The target is phosphoribosyl-AMP cyclohydrolase.

Target sequence: MAFDPATLRYDDRGLIPAIAQDHASGAVLMLAWMNAAAVAATLASGQVTYWSRSRQAFWVKGETSGHRQRLVEMRLDCDRDCLLLLVEQTGPACHTNRQSCFYTALRDGAEAEILAPLA

Starting binder sequence: GSRRNRRRLKALFSDRELRELASDLLVLARAILRVSNPSAPALPEEAYQDGNVSVEEVFDAIAQLSEEDFEFFMRYAEAMLEFYRRR

Predicted starting complex, target first:
């Protein structure tokens, strides 16, 4: 069955959340947002492209830093309103130089940093 | 094809819709073109911001697409238009 891109469910601002997961380790790396053009561009090129809410602009992940996300597979959730991106991640995924943007755990009423920046 | 690609896009999109979606359409067209020419320089991110892209740039980019690539482009362009019109 051919994929019909009109079946994706974008929110009121035309955005769909996309979770990036390292395809080899299974680590959840980050969450960002895509509009329809970002989804299409990612599928077409294999280079993950997000939509920056704060900048109101597209960004190709790692275009400047070299910490690219090559798309291995894009998956839809059951409601078609969220994407899982299985990626090959080059270098750290987070701008803090950490493997994942999810580096702070909430434990026993406190914050605990569970990932250090890479060297 | 280049006049055919332009005619097909204009048959679906109004002039206003083309102006409003120009950056989205251009980023898609250029993402497709980079697959076939991976040595082509990447455009700065600023080139894809709303208001920084002319409709003529979109027409120039889609003119370079193969027949197969243009069909891919149109399928996703139609979806973008549907979402735009729902707002």
């Amino acid at each position: 069955m051919a994929f019909d891109p009109a079946t994706l469910r974008y929110d009121d601002r035309g955005l769909i959340p996309a979770i990036a997961q390292d395809h080899a380790s299974g680590a959840v790396l980050m969450l960002a947002w895509m509009n329809a053009a970002a989804v299409a561009a990612t599928l077409a090129s294999g280079q993950v492209t997000y939509w920056s809410r704060s900048r109101q602009a597209f960004w190709v992940k790692g275009e400047t830093s070299g910490h690219r996300q090559r798309l291995v597979e894009m998956r839809l959730d059951c409601d078609r309103d969220c994407l899982l991106l299985l990626v090959e991640q080059t270098g750290p995924a987070c701008h803090t130089n950490r493997q994942s943007c999810f580096y702070t755990a909430l434990r026993d009423g406190a914050e605990a940093e569970i990932l250090a920046p890479l060297a | 094809g280049s006049r055919r690609n332009r005619r097909r896009l204009k048959a679906l999109f109004s002039d206003r819709e083309l102006r409003e979606l120009a950056s989205d359409l251009l980023v898609l067209a250029r993402a497709i073109l980079r697959v076939s020419n991976p040595s082509a320089p990447a455009l700065p991110e600023e080139a894809y911001q709303d208001g920084n892209v002319s409709v003529e740039e979109v027409f120039d980019a889609i003119a370079q697409l193969s027949e197969e690539d243009f069909e891919f482009f149109m399928r996703y362009a139609e979806a973008m238009l549907e979402f735009y019109r729902r707002r």

Every structure and every effect on binding described here is computed, reflecting how a predictive model judges the interface, and none is measured.

## Positions 23 and 83

What happens when the binder takes Ser23→Thr in helix 2 and Phe83→Val in helix 4? The variant comes out far ahead in the prediction and becomes the parent, the design on which further substitutions are made. Thr23 rests against target Phe58, which serine only grazed. Val83 keeps target Tyr10 but gives up the ring's contacts with Ala6 and Ala36. Either substitution could account for the gain.

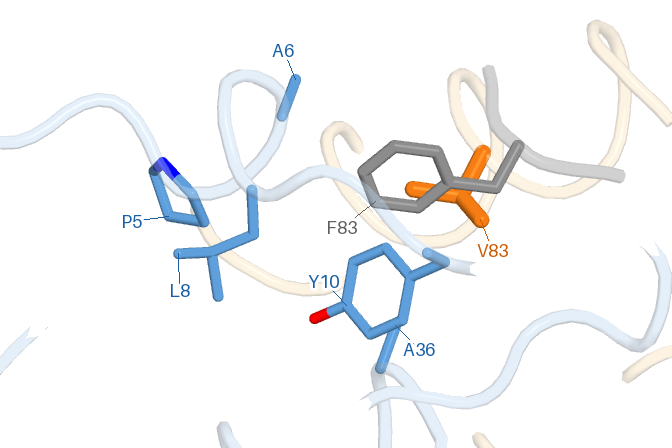
Phe83→Val, with the old side chain in gray, the new in orange, and target Pro5, Ala6, Leu8, Tyr10 and Ala36 in blue. Here and below, any dashes link polar atoms that lie close in one sampled model; the text counts only contacts that most of the models share.

## Position 87

How does Arg87→Trp fare at the binder's C-terminus? It underperforms in silico, so arginine stays. Arginine lies against Arg13 and Gly14 of the target, whereas tryptophan shifts to Asp11 and Asp12. This charged stretch may suit a flexible, polar side chain better than a bulky ring.

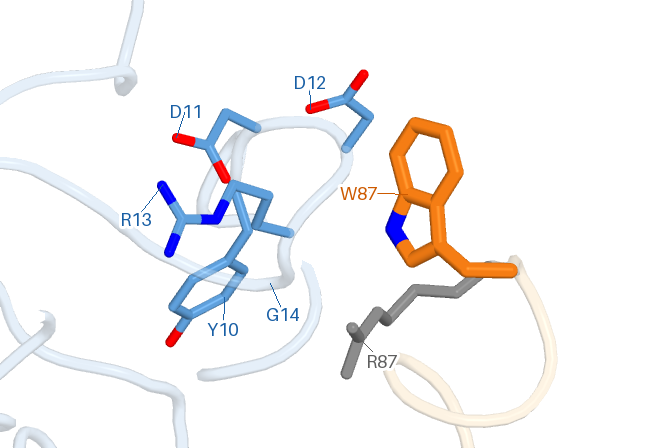
Arg87→Trp beside target residues Tyr10 through Gly14.

## A charge at position 49

Does Gln49→Arg, in a binder loop, make a difference? The prediction hardly moves, and the parent is kept. Glutamine skims target Arg55 and Ala57. Arginine meets Ala57 more fully but brings its positive charge near Arg55, effects that may cancel.

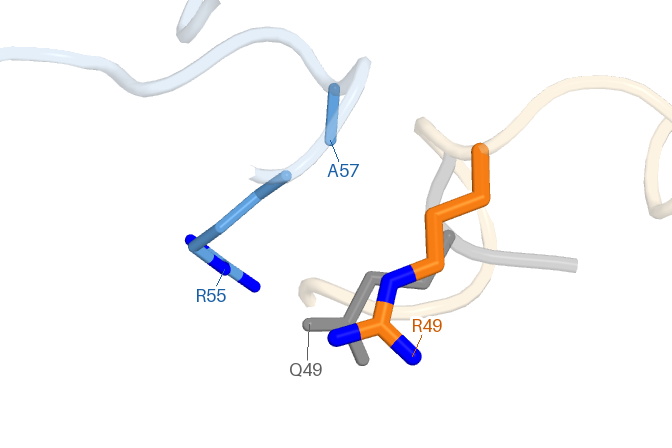
Gln49→Arg with target Arg55 and Ala57.

## Position 27

What does the longer side chain of Val27→Met do in helix 2? It is computed to be about neutral and is not adopted. Methionine keeps valine's contact with target Phe58 and also reaches the target's Ala41 and Thr49. Touching more of the target does not necessarily improve a design.

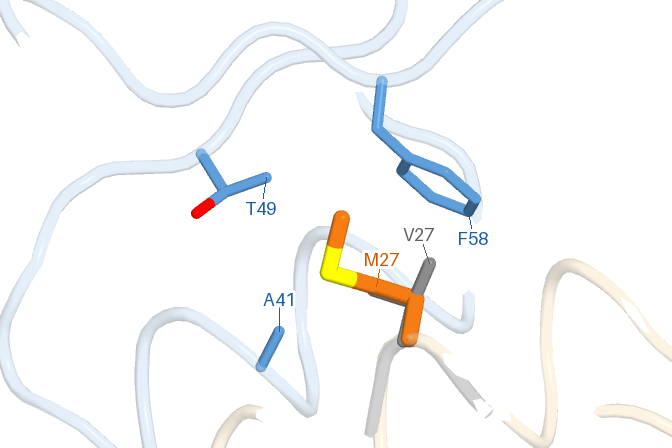
Val27→Met among target Ala41, Thr49 and Phe58.

## A nonpolar residue at position 49

And if the binder loop takes Gln49→Ile? The variant draws level in silico, leaving the parent in place. Isoleucine only brushes target Ala57, much as glutamine brushed Arg55 and Ala57, so it probably buries little of its nonpolar surface.

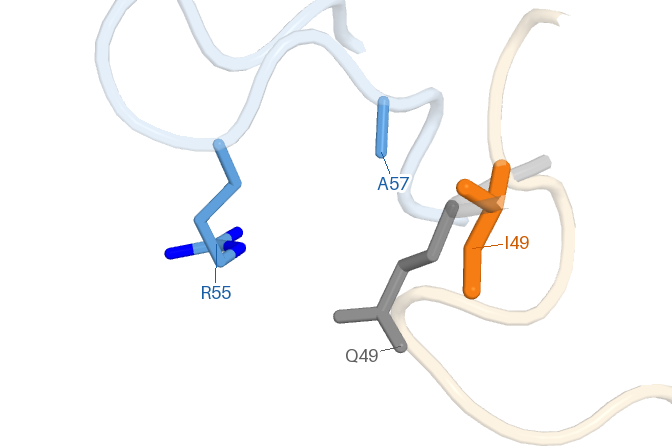
Gln49→Ile near target Arg55 and Ala57.

## Positions 43 and 49

Suppose Gln49→Ile is paired with another loop substitution, Leu43→Phe? Again the prediction is essentially unchanged, and neither is kept. Binder Phe43 grazes target Val60, as leucine did, and also Glu63, while Ile49 sits at the fringe of target Gln56 and Ala57. Neither new side chain finds a close fit.

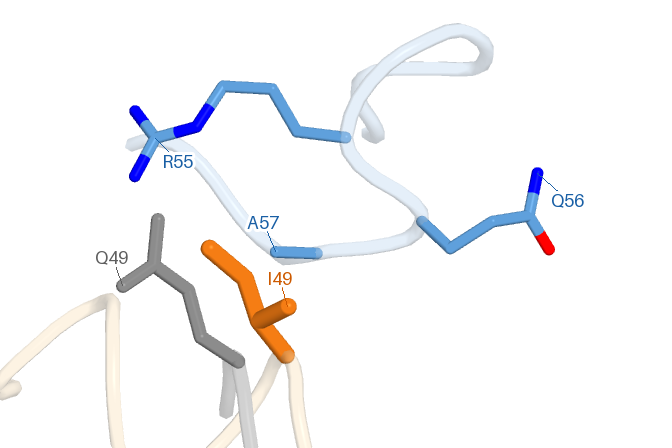
Gln49→Ile alongside target Arg55, Gln56 and Ala57.

## Positions 48 and 80

Where do Tyr48→Glu in the loop and Met80→Ile in helix 4 leave the binder? It outperforms the parent in silico, and both substitutions carry forward. Ile80 covers target Ala36 and Ala37, as methionine did. Glu48 gives up tyrosine's contact with target Phe58 and finds no lasting partner.

Nearby, binder Leu43 settles against target Phe58 and Trp59, and binder Gln49 hydrogen-bonds to the Phe58 backbone, although binder Glu45 loses its salt bridge to target Arg55. The gain could come from this rearrangement or from the fit of isoleucine.

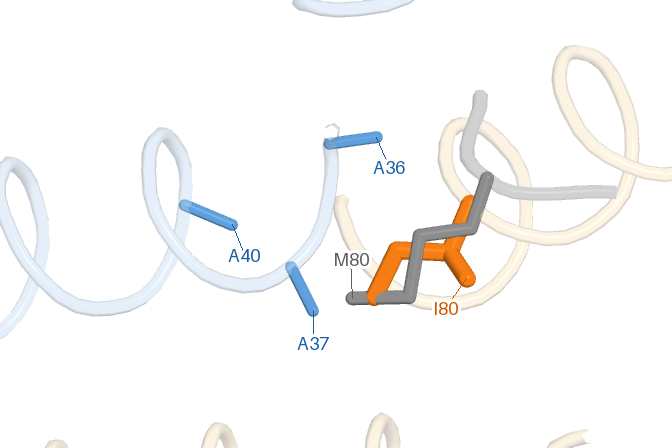
Met80→Ile facing target Ala36, Ala37 and Ala40.

## Positions 23 and 28

What follows from Thr23→Val and Leu28→Thr, both in helix 2? The pair makes no clear computed difference, so the parent stands. Valine meets target Phe58 just as threonine did, while the shorter Thr28 trades leucine's close contact with target Ala40 for a light touch on Ala37 and Ala40. Binder Asp24 gains a hydrogen bond to target Asn35, perhaps offsetting contacts lost elsewhere with the target's Gly14, Leu43 and Ala44.

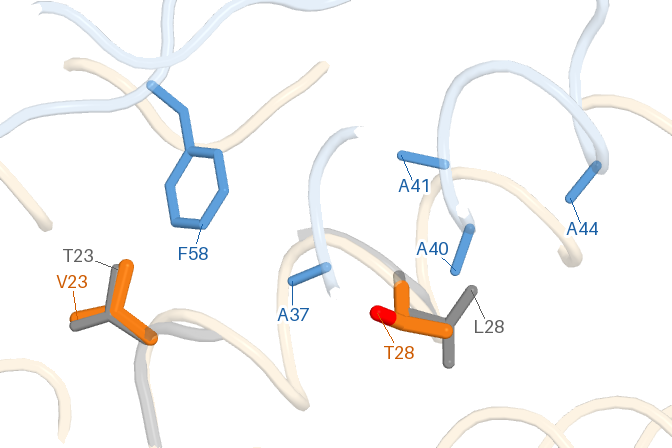
Leu28→Thr and Thr23→Val with target Ala37, Ala40, Ala41, Ala44 and Phe58.

## Position 43

How does the binder loop respond to Leu43→Asp? This substitution is computed to be unfavorable, and leucine is retained. In the parent, it lies against target Phe58, Trp59 and Val60, while aspartate makes no stable contact. Binder Gln49 also loses its hold on Phe58, including the backbone hydrogen bond. A short, charged side chain seems a poor match for this hydrophobic patch, even with a new salt bridge between binder Glu48 and target Arg55.

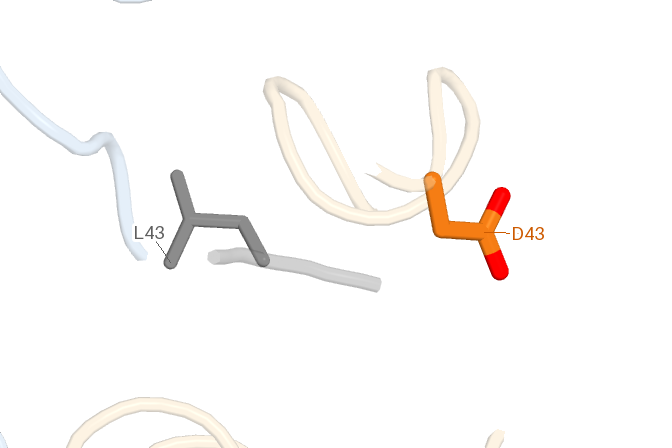
Leu43→Asp, with the old binder laid onto the new pose and no target residue near enough to draw.

## Position 72

What is the effect of Phe72→Leu in helix 4? The variant comes out ahead in the prediction and is the new parent. Phenylalanine sits against target Ala44, which leucine scarcely reaches, and binder Tyr76 loses contact with target Leu43. These contacts do not explain the improvement.

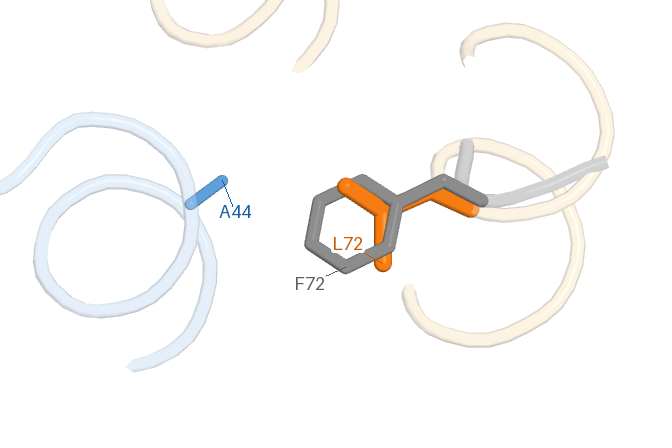
Phe72→Leu next to target Ala44.

## Positions 48 and 50

What if the loop takes Glu48→Tyr together with Asp50→Pro? The combination is computed to be favorable, and both pass into the parent. Neither acidic residue had a steady partner on the target. Tyr48 now lies against target Phe58, Val60 and Glu63, hydrogen-bonds to Glu63, and forms a backbone-to-backbone hydrogen bond with Phe58. Pro50 rests on target Trp51.

Elsewhere, binder Asp24 bonds to target Asn35 and binder Glu45 regains target Arg55, while binder Leu43 leaves target Val60. Tyrosine does more here than in the starting design, possibly because proline restricts the loop's shape, though the two effects are not separated.

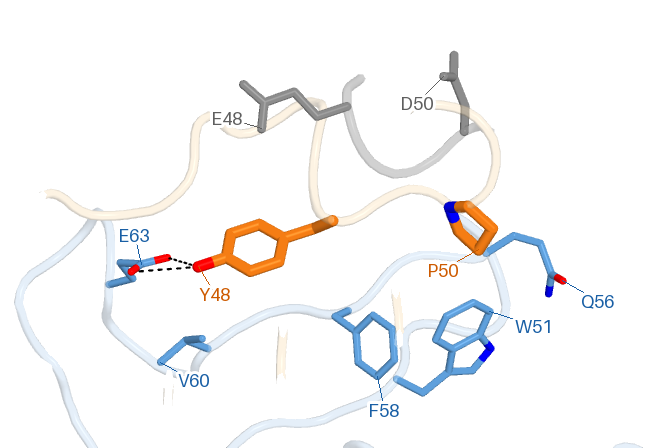
Glu48→Tyr and Asp50→Pro with target Trp51, Gln56, Phe58, Val60 and Glu63, the old binder laid onto the new pose.

## Positions 35, 42 and 49

How do Val35→Ala in helix 2 and the loop substitutions Ala42→Leu and Gln49→Lys add up? Together they outperform the parent in silico, and all are kept. Lys49 preserves the contact with target Ala57 and adds a hydrogen bond to the Arg55 backbone. Leu42 touches target Glu63, as alanine did, and Ala35 eases away from target Ser45. Salt bridges from binder Arg34 to target Glu63 and from binder Glu45 to target Arg55 disappear, suggesting that they are dispensable. No single substitution can claim the gain.

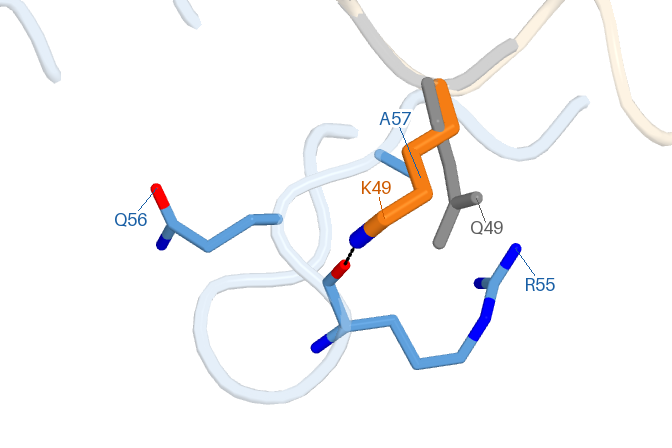
Gln49→Lys beside target Arg55, Gln56 and Ala57.

## Positions 32 and 86

Do Ile32→Gln in helix 2 and Arg86→Ala in helix 4 shift the balance? The prediction puts this variant on a par with the parent, which stays. Gln32 makes fuller contact with target Ala44 than isoleucine did, but Ala86 loses arginine's hydrogen bond to the backbone of target Ala6. The changes may offset each other, or both may matter little.

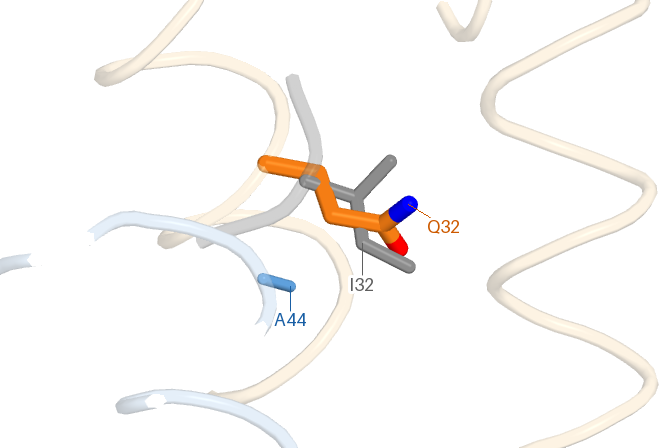
Ile32→Gln with target Ala44.

## Positions 49 and 76

What comes of Lys49→Gln in the loop with Tyr76→Lys in helix 4? The variant falls far behind in the prediction and is set aside. Gln49 still touches target Ala57 but lacks the hydrogen bond to the Arg55 backbone. Lys76 reaches target Pro5 and Ala40, just as tyrosine did. Since earlier parents accommodate glutamine at position 49, the likelier cause is the exchange of an aromatic ring for a charge on a nonpolar surface, though that substitution is not tested alone.

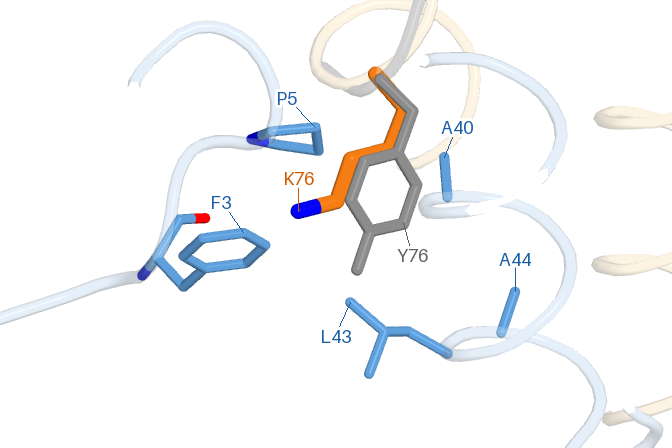
Tyr76→Lys among target Phe3, Pro5, Ala40, Leu43 and Ala44.

## Positions 24, 28 and 49

How does the binder fare with Asp24→Phe and Leu28→Trp in helix 2, plus Lys49→Ser in the loop? It underperforms by a wide margin in silico, and none is adopted. In the parent, Asp24 hydrogen-bonds to target Asn35 and adjoins Ala37 and Phe58, Leu28 covers target Ala40, and Lys49 bonds to the backbone of target Arg55. The variant cannot be placed reliably on the target, so its contacts are unknown. The large rings may crowd a closely fitting helix face.

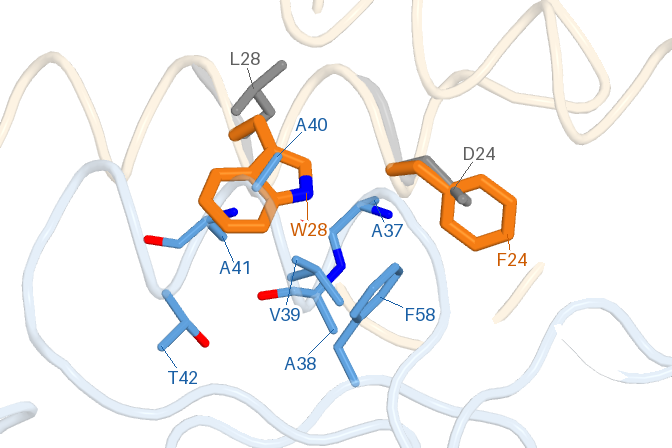
Asp24→Phe and Leu28→Trp, with the variant laid onto the parent's pose beside target Ala37 through Thr42 and Phe58.

## Positions 48 and 83

What about Tyr48→Phe in the loop alongside Val83→Glu in helix 4? The pair is computed to be strongly unfavorable, so the parent is unchanged. Phe48, lacking the hydroxyl, still touches target Phe58 but loses Val60, Glu63 and tyrosine's hydrogen bonds. Glu83 brings a charge against target Tyr10 and Ala36 and loses Ala6. Binder Ala79 also parts from target Ala6, and binder Arg87 from target Arg13. Both sites plausibly contribute to the drop.

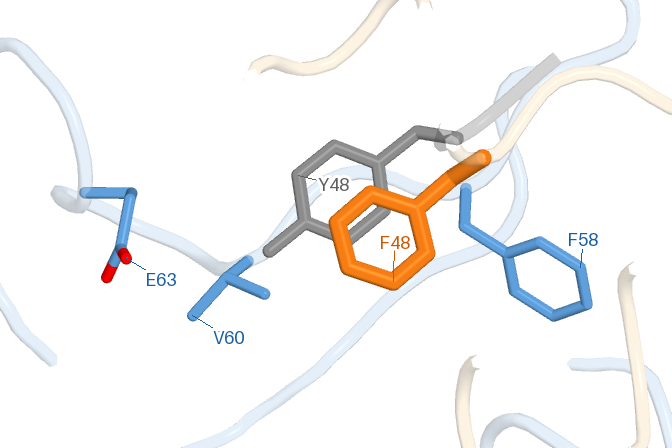
Tyr48→Phe with target Phe58, Val60 and Glu63.

## Positions 23 and 48

Which way do Thr23→Ile in helix 2 and Tyr48→Met in the loop move the design? It comes out behind in the prediction, and both are dropped. Ile23 maintains the contact with target Phe58. Met48 merely skims target Arg55, Ala57 and Phe58, with none of tyrosine's hydrogen bonds, and neighboring binder Lys49 lets go of Arg55 and Ala57. The loosened loop is the more probable explanation.

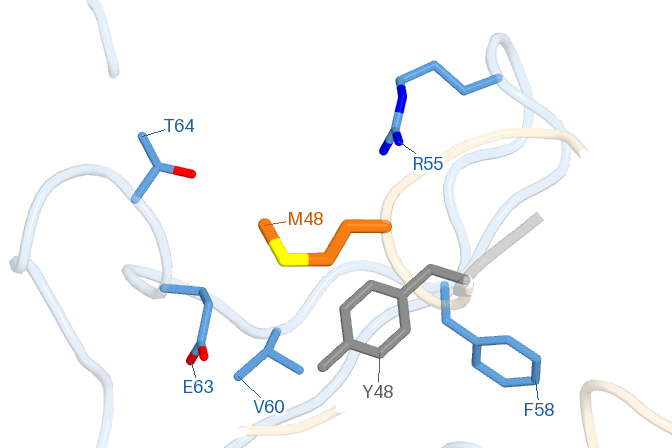
Tyr48→Met near target Arg55, Phe58, Val60, Glu63 and Thr64.

## Positions 27 and 50

What results from Val27→Phe in helix 2 and Pro50→Arg in the loop? In silico, the variant greatly underperforms the parent and is not kept. Phe27 extends beyond valine's partner, target Phe58, to the target's Ala41, Thr49 and Val60, while Arg50 still meets target Trp51. However, binder Tyr48 loses Val60 and its backbone bond to Phe58, and binder Asp24 loses its bond to target Asn35. The rigid ring may displace the loop, where flexible methionine was tolerated earlier, or the loop may depend on proline's constraint.

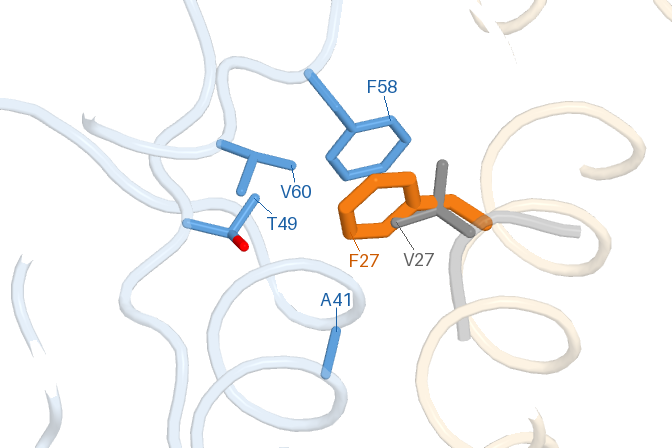
Val27→Phe among target Ala41, Thr49, Phe58 and Val60.

## What the target wants

The best design overall comes out far ahead of the start in the prediction, with a confidently modelled interface. It carries Ser23→Thr, Val35→Ala, Ala42→Leu, Gln49→Lys, Asp50→Pro, Phe72→Leu, Met80→Ile and Phe83→Val, with tyrosine back at position 48.

Final binder sequence: GSRRNRRRLKALFSDRELRELATDLLVLARAILRASNPSAPLLPEEAYKPGNVSVEEVFDAIAQLSEEDFELFMRYAEAILEVYRRR

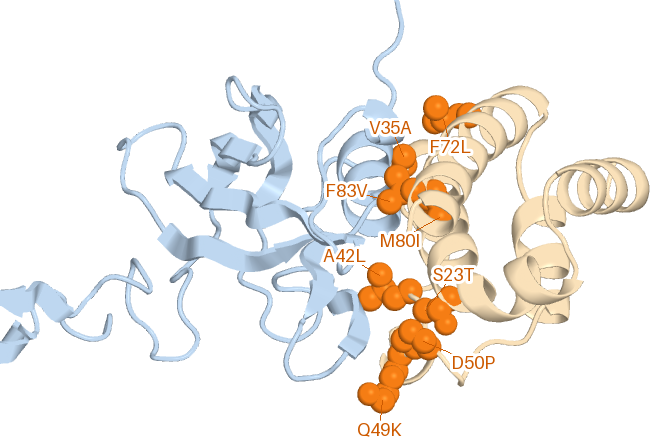
The whole final complex, with the target in pale blue, the binder in pale orange and side chains that differ from the start as orange spheres.

The predictions favor a binder that engages this target with two helices and a loop. On helix 2, they favor modest side chains: Thr23 and Val27 at target Phe58, Asp24 bonding to target Asn35, and Leu28 and Ala31 over target Ala40 and Ala41. On helix 4, they favor an aromatic Tyr76 over target Pro5 and Ala40, followed by compact, nonpolar Ala79, Ile80 and Val83, with Arg87 at the terminus. In the loop, the preferred arrangement has Tyr48 supplying both a ring and hydrogen bonds around target Phe58 and Glu63, Lys49 reaching the target backbone, and Pro50 against target Trp51.

Among single substitutions, the predictions disfavor aspartate at binder position 43 and tryptophan at 87. Less certainly, because the substitutions come in groups, they disfavor large rings at 24, 27 and 28, charges at 76 and 83, and replacing Tyr48 or Pro50 once the two are paired. Extra contact alone brings no dependable predicted gain, particularly when existing hydrogen bonds are lost along the way.